Side-chain preferences of a minibinder against a thioredoxin-like protein

The starting design is an 85-residue minibinder that lays its second and third helices against a thioredoxin-like protein from Bilateria. All structures and binding effects described here are inferred by computation, not measured.

Target sequence: MSLFLPKLSSKKDIDEAIKSVAEKVLVLRFGRDEDSVCLQIDEILSKTAHDLSNMASIYLVDVDSAPVYSRYFDISFIPSTVFFFNGQHMKVDYGSPDHTKFVGSFKSKQDFMDLIEVIYRGAMRGKLIVQSPIDPRNIPKYDLLYHDI

Starting design: NSNINPEDMKEAKKVIKMAKKALKGNLSYSQAKDLFDLISYLLYSYGQAGSVEKEYMDKLDELADQAFAVADEKYDELIAKKKKQ

Modelled complex:
């Protein structure tokens, strides 16, 4: 598998991915390619993309290229990763207040693969929110910009 | 093999009317996001099926853009409240 993941470079590109990616978890990593934590998660995403290709489509988004989506998801820290399935924003309870995005990098490839499987299986059953399978001690902790509503 | 579905057309027209009414109101950040999320899902669903005429798909696209813009506008209000000291 190539180490380079495809990019979405505008609001229009993101809108089209949300409307067209079918029967897979759409994974959008907001960040910057040169950021040290982005490099960490991007290595995990790149190395797992092939094994996950039946369950997920993974895209990189530069936070500066689609600033209205960075604001829409309230991206305060990078990397931040959001998930969609069949046109719907999938939420995940990580044991933290923010269920709308995963902030930071995963501790392991297996954690990411387990997360995708849980999102995929929950979404196939019609769920809009799932419980993270990742050990809560391995979830990065961040102060939120606002209270989750 | 007919692409256009009468039930989906009825739903699309109903959603267009509801969205236009909602956007005339004073939507909060969360309400605008909920509206955008709903229309985005319907654009996905109808797009996959080819079940709604292009005219109405275009109207839904426009309303989705409007909902998104309201959310973006109200985000400034949300951030201003959170930065109050």
């Amino acid at each position: 598998m190539s180490l380079f993941l495809p990019k979405l470079s505008s609001k229009k590109d993101i809108d089209e991915a949300i409307k067209s990616v079918a029967e897979k978890v759409l994974v959008l990593r907001f960040g910057r390619d040169e950021d040290s934590v982005c490099l960490q998660i991007d290595e995990i995403l790149s190395k797992t993309a092939h094994d996950l290709s039946n369950m997920a489509s993974i895209y990189l988004v530069d936070v500066d290229s689609a600033p209205v989506y960075s604001r829409y998801f309230d991206i305060s820290f990078i990397p931040s990763t959001v998930f969609f399935f069949n046109g719907q924003h999938m939420k995940v309870d990580y044991g933290s207040p923010d269920h709308t995005k995963f902030v930071g990098s995963f501790k392991s490839k297996q954690d990411f693969m387990d997360l995708i499987e849980v999102i995929y299986r929950g979404a196939m059953r019609g769920k809009l929110i799932v419980q993270s399978p990742i050990d809560p001690r391995n979830i990065p902790k961040y102060d939120l910009l606002y209270h989750d509503i | 093999n007919s692409n256009i579905n009468p039930e989906d057309m009825k739903e699309a027209k109903k959603v267009i009317k509801m969205a236009k009414k909602a956007l005339k109101g004073n939507l909060s950040y969360s309400q605008a996001k909920d509206l955008f999320d709903l229309i985005s899902y319907l654009l996905y669903s109808y797009g996959q099926a080819g079940s709604v005429e292009k005219e109405y798909m275009d109207k839904l696209d426009e309303l989705a853009d409007q909902a998104f813009a309201v959310a973006d506008e109200k985000y400034d209000e949300l951030i201003a409240k959170k930065k109050k000291q």

Binder residues Y29, K33, F36, D37, F68 and A71 gather around target Y72. Further along helix 2, L43 and Y44 rest against target K19, while acidic residues on helix 3 form salt bridges with target K11, K19 and R71. Each candidate is made from, and compared with, the best design so far, called the incumbent.

The first candidate carries S30->D in helix 2, where the serine has no lasting contact with the target. The predicted effect is positive, and the swap is kept. The aspartate makes no steady contact either, so the contacts do not explain the gain.

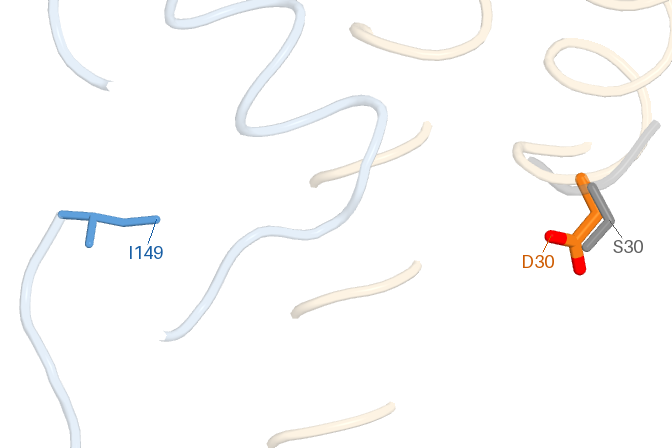
S30->D near target I149, with the old side chain in gray, the new one in orange and target residues in blue. Here and below, any dashes link polar atoms that lie close in one sampled model; the description keeps to bonds found in a majority of the models.

The swap K33->M replaces a helix 2 lysine that lies against target Y72 and shares a backbone hydrogen bond with it. It is computed to be strongly unfavorable. No reliable pose emerges, which may mean that the position needs a polar tip as well as a long aliphatic stem.

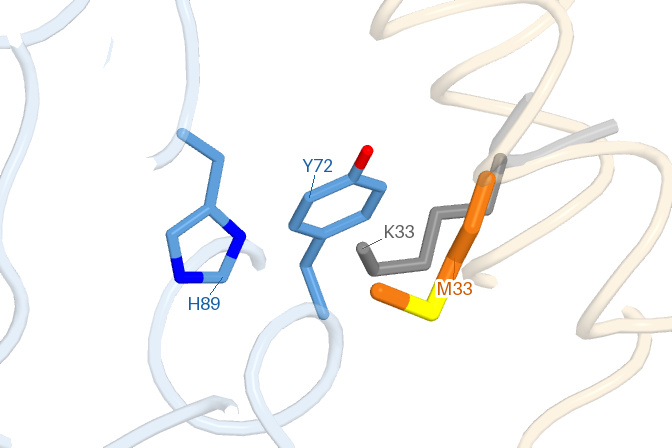
K33->M beside target Y72 and H89.

One turn along, D37->W exchanges an aspartate that hydrogen-bonds to target Y72. The predicted effect is large and negative. The binder cannot be placed with confidence, plausibly because a bulky indole cannot stand in for a small hydrogen-bond acceptor.

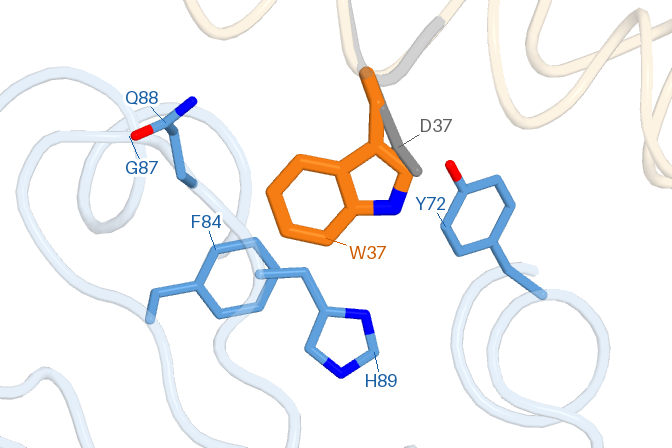
D37->W laid onto the earlier pose, with target Y72, F84, Q88 and H89.

With K33->W, tryptophan takes the place of the lysine lying on target Y72. This is computed to be highly unfavorable. As with methionine, the pose is left uncertain, suggesting that extra nonpolar surface does not make up for the polar end group.

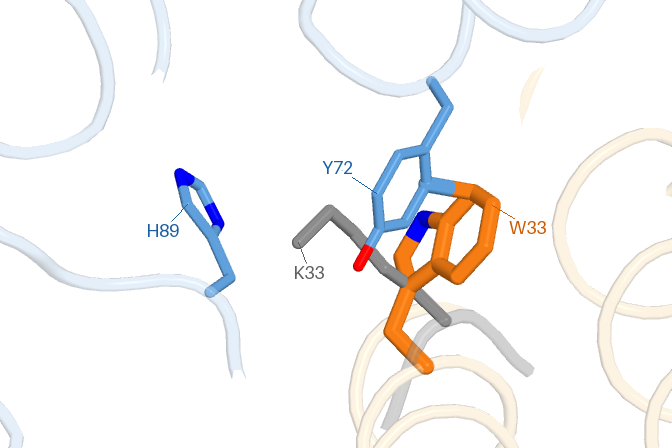
K33->W with target Y72 and H89.

The swap Y44->F removes the hydroxyl from a helix 2 tyrosine that touches target K19, A22, N86 and G87 and hydrogen-bonds to N86. The predicted effect is positive, and the candidate becomes the incumbent. The ring loses the hydrogen bond but keeps its neighbors and adds target S20, while binder I79 and K83 reach target Y146. Packing seems to matter most here, and the hydroxyl may not have repaid the cost of shedding its water.

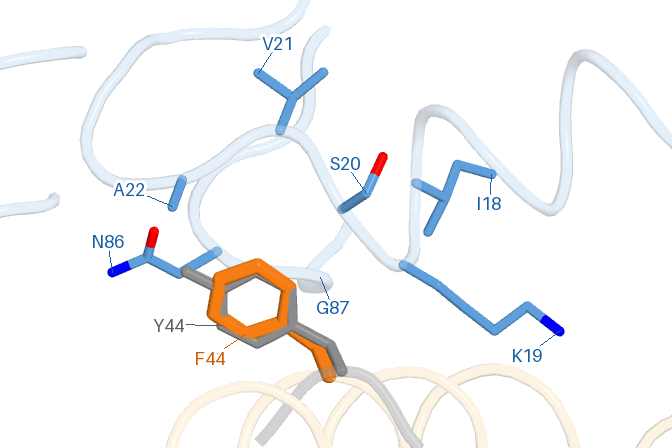
Y44->F among target K19, S20, A22, N86 and G87.

One candidate combines P6->S, F68->M and K82->L. Binder P6, in helix 1, has no steady target contact; on helix 3, F68 sits against target K11, V68, Y69 and Y72, and the incumbent's K82 pairs with target D74. The combination is computed to be strongly unfavorable. M68 keeps the same neighbors, but the salt bridge disappears, the pose shifts, and binder K33 and A71 lose interactions with target Y72. Losing either the ring or the charge could be responsible, and no swap can be singled out.

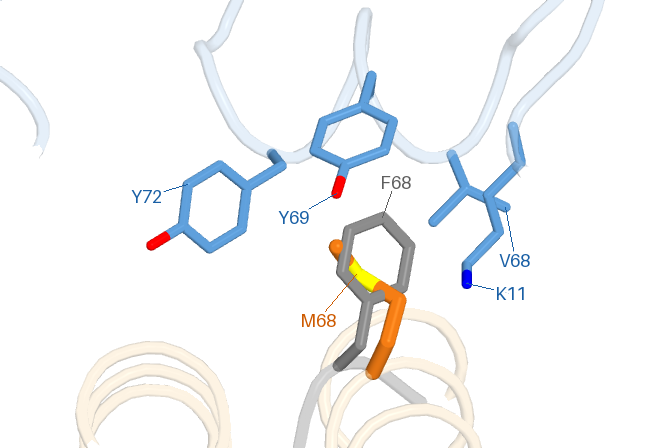
F68->M against target K11, V68, Y69 and Y72.

The swap D37->K reverses the charge of the residue hydrogen-bonded to target Y72. Its predicted effect is sharply negative. No dependable pose is found; lysine cannot accept a hydrogen bond and may also be repelled by nearby target K91.

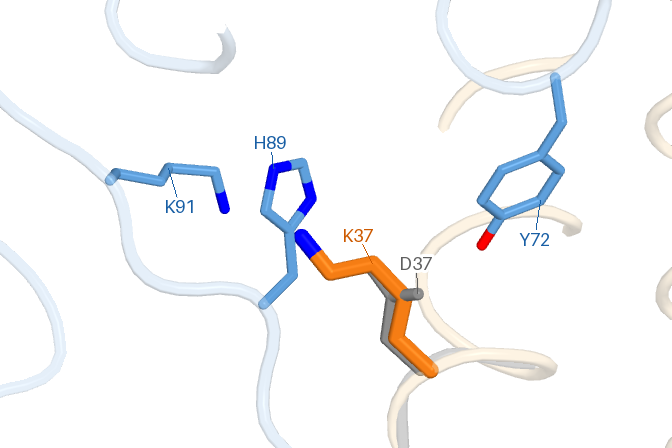
D37->K laid onto the earlier pose, with target Y72, H89 and K91.

Early in helix 2, Y29->F alters a tyrosine that hydrogen-bonds to the backbone of target Y72. The swap is computed to be neutral and is not kept. The phenylalanine only grazes target R71 and Y72, and binder I79 and K83 leave target Y146, so these interactions appear to contribute little.

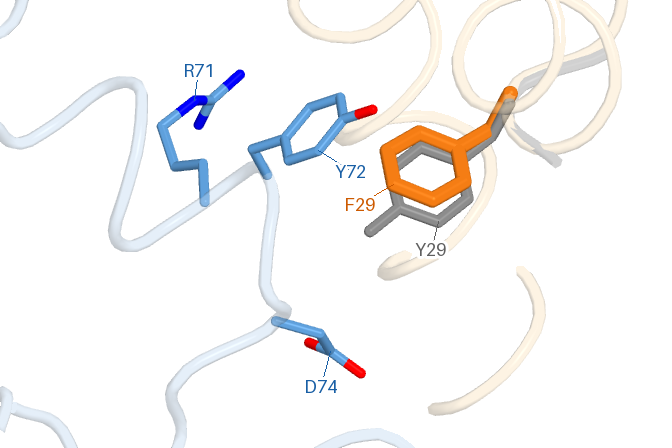
Y29->F near target R71, Y72 and D74.

In the middle of helix 2, S40->M lengthens a residue that scarcely reaches target G87. The predicted effect is large and positive, giving a new incumbent. Methionine settles against target D15, I18 and K19, and binder F36 gains target Y69, although binder K83 loses target Y146. The flexible nonpolar chain probably fills space that serine left empty.

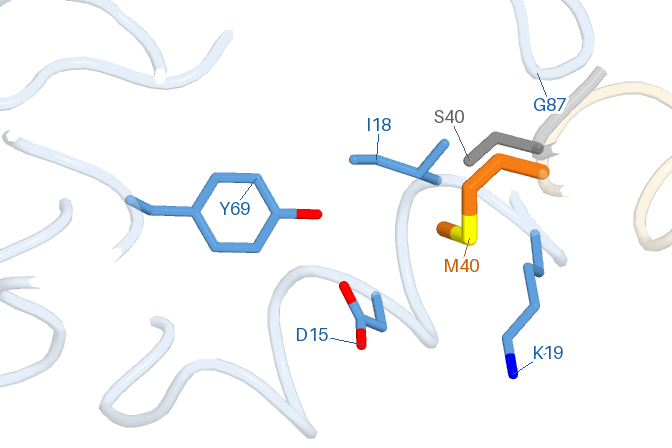
S40->M with target D15, I18, K19, Y69 and G87.

The swap F36->H changes the helix 2 ring that now touches target Y69 and Y72. The prediction is essentially unchanged, and F36 stays. Histidine gives up target Y69 but still lies on Y72 and adds a hydrogen bond to it, apparently an even trade.

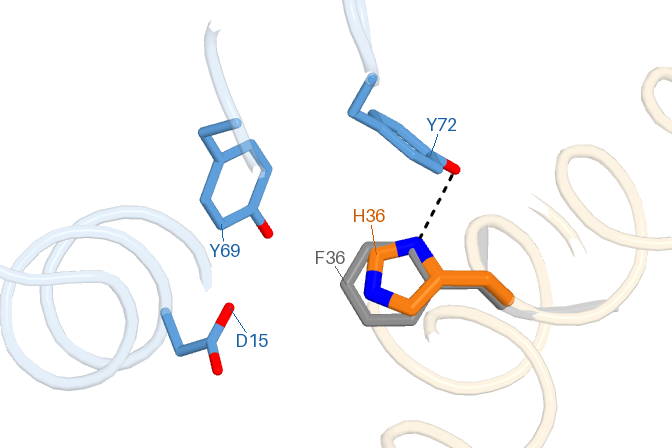
F36->H beside target D15, Y69 and Y72.

With M40->Q, an amide of similar length replaces the methionine resting on target D15, I18 and K19. This is computed to be unfavorable. Glutamine still touches target I18 and hydrogen-bonds to D15 and Y69, while binder F36 loses its contact with target Y69. The site seems to reward nonpolar packing more than hydrogen bonds that water could also supply.

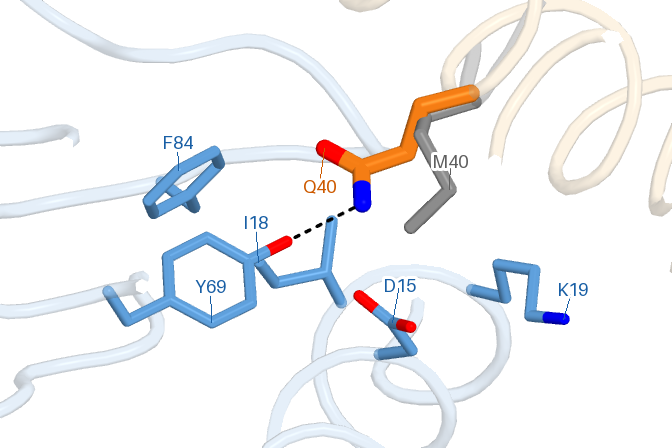
M40->Q among target D15, I18, K19 and Y69.

The swap L43->I moves the branch point of a helix 2 side chain lying against target K19. The predicted effect is negligible, so the incumbent stands. Isoleucine makes the same contact, suggesting that either shape can cover the lysine's stem.

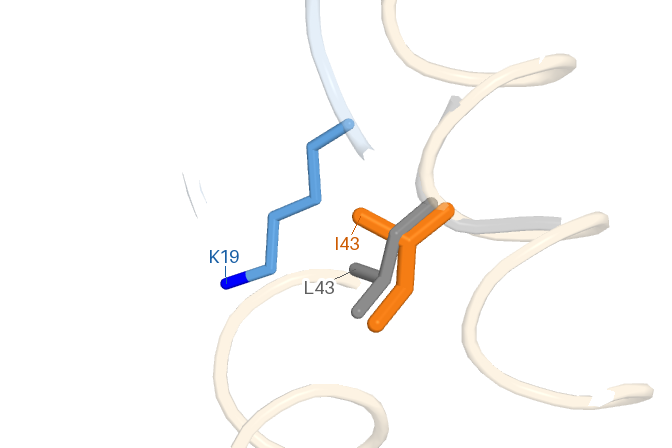
L43->I against target K19.

Another candidate joins L43->Q, D72->E and K82->A. In the incumbent, L43 touches target K19, D72 on helix 3 holds target R71 through a salt bridge and a backbone hydrogen bond, and K82 pairs with target D74. The joint predicted effect is negative. Q43 still meets target K19, E72 keeps the salt bridge and rests on target V68 and R71 without the hydrogen bond, and A82 has no steady partner. The added polarity at binder position 43 or either lost interaction could account for the result.

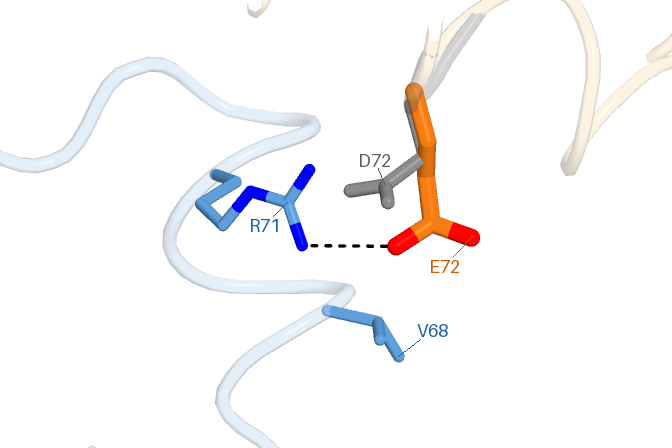
D72->E with target V68 and R71.

Late in helix 2, Q48->K puts a charge on a residue that only brushes target K19, S20 and A22. It is computed to be neutral and is not carried forward. The lysine forms a salt bridge with target E23, but such a pair at the rim is probably too exposed to water to add much.

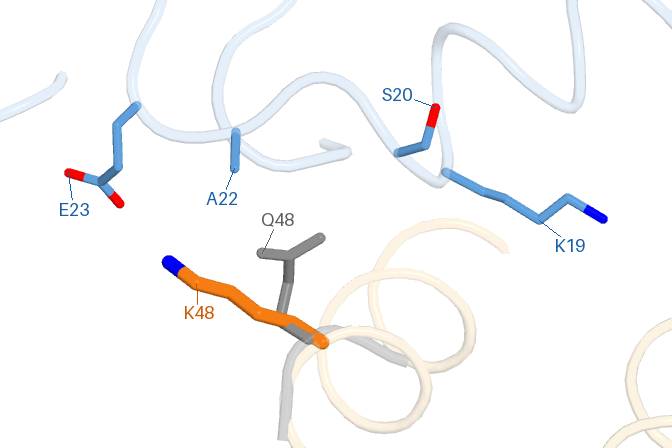
Q48->K near target K19, S20, A22 and E23.

The swap Y41->D replaces a helix 2 ring that leans on target Q88. The predicted effect is strongly negative. The aspartate hydrogen-bonds to target Y72 in a shifted pose, where binder Y29 and K33 let go of that tyrosine and K33 turns to target R71 and D74. The ring may therefore help keep the helix in register.

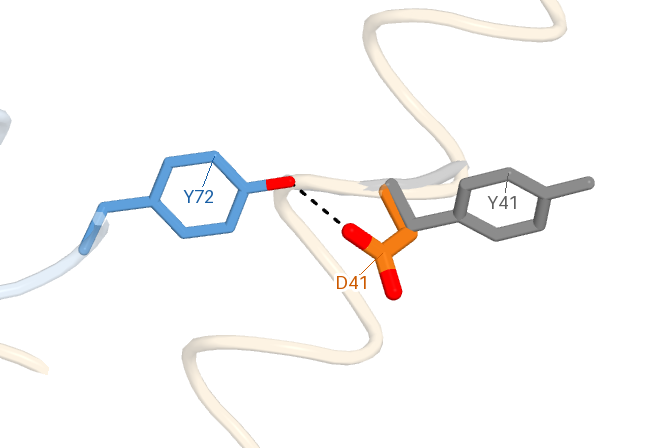
Y41->D beside target Y72, with the old binder laid onto the new pose.

With D72->P, proline replaces the binder aspartate paired with target R71. The swap is computed to be highly unfavorable. Proline hardly contacts the arginine and, lacking a backbone amide hydrogen, probably also distorts helix 3.

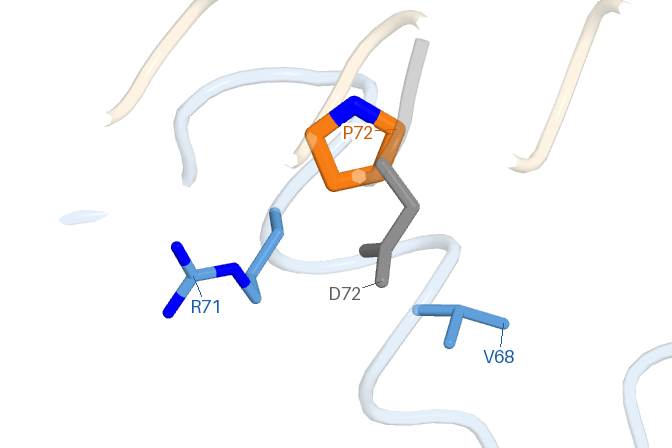
D72->P near target V68 and R71.

The swaps K33->Q, D37->E and D72->V come together, altering the binder lysine and aspartate that engage target Y72 and the aspartate paired with target R71. The combination is computed to be favorable and becomes the incumbent. Q33 preserves the packing and hydrogen bonds at target Y72, E37 bonds to both target Y72 and H89, and V72 trades its polar interactions for packing against target R71 and Y72. The longer reach of glutamate may help, although the credit cannot be divided among the three.

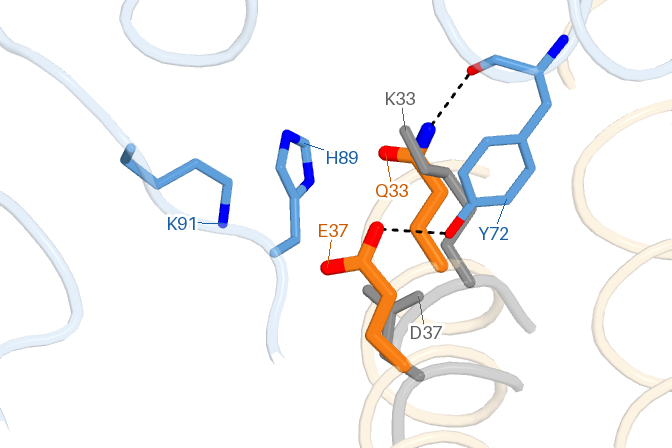
D37->E and K33->Q with target Y72, H89 and K91.

This candidate is the best overall. It carries S30->D, K33->Q, D37->E, S40->M, Y44->F and D72->V, has a confidently predicted interface, and is computed to be far more favorable than the start.

Final design: NSNINPEDMKEAKKVIKMAKKALKGNLSYDQAQDLFELIMYLLFSYGQAGSVEKEYMDKLDELADQAFAVAVEKYDELIAKKKKQ

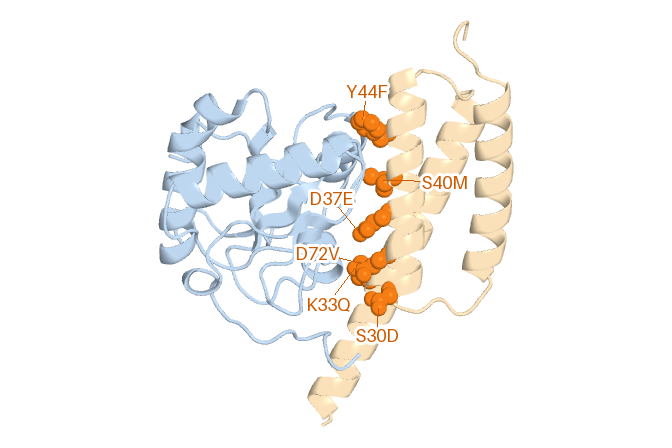
The final complex, with the target in pale blue, the binder in pale orange and side chains that differ from the start as orange spheres.

The predictions favor a binder that surrounds target Y72 and fills the neighboring site at target D15, I18 and K19. The clearest single gain comes from a long nonpolar side chain at binder position 40, where methionine outperforms both serine and glutamine. Phenylalanine is preferred to tyrosine at 44, tyrosine to aspartate at 41, and, for no evident reason, aspartate to serine at 30. Near target Y72, the favored binder has a long, polar-tipped residue at 33 and an acid at 37. Binder position 72 can meet target R71 with aspartate or, in the final combination, valine, while the case for keeping binder F68 and K82 rests only on combined swaps.

Binder positions 29, 36, 43 and 48 tolerate the modest single swaps tried, and a new hydrogen bond or salt bridge does not by itself improve predicted binding. The predictions weigh most heavily against nonpolar residues at 33, a bulky ring or positive charge at 37, aspartate at 41, and proline at 72 within helix 3.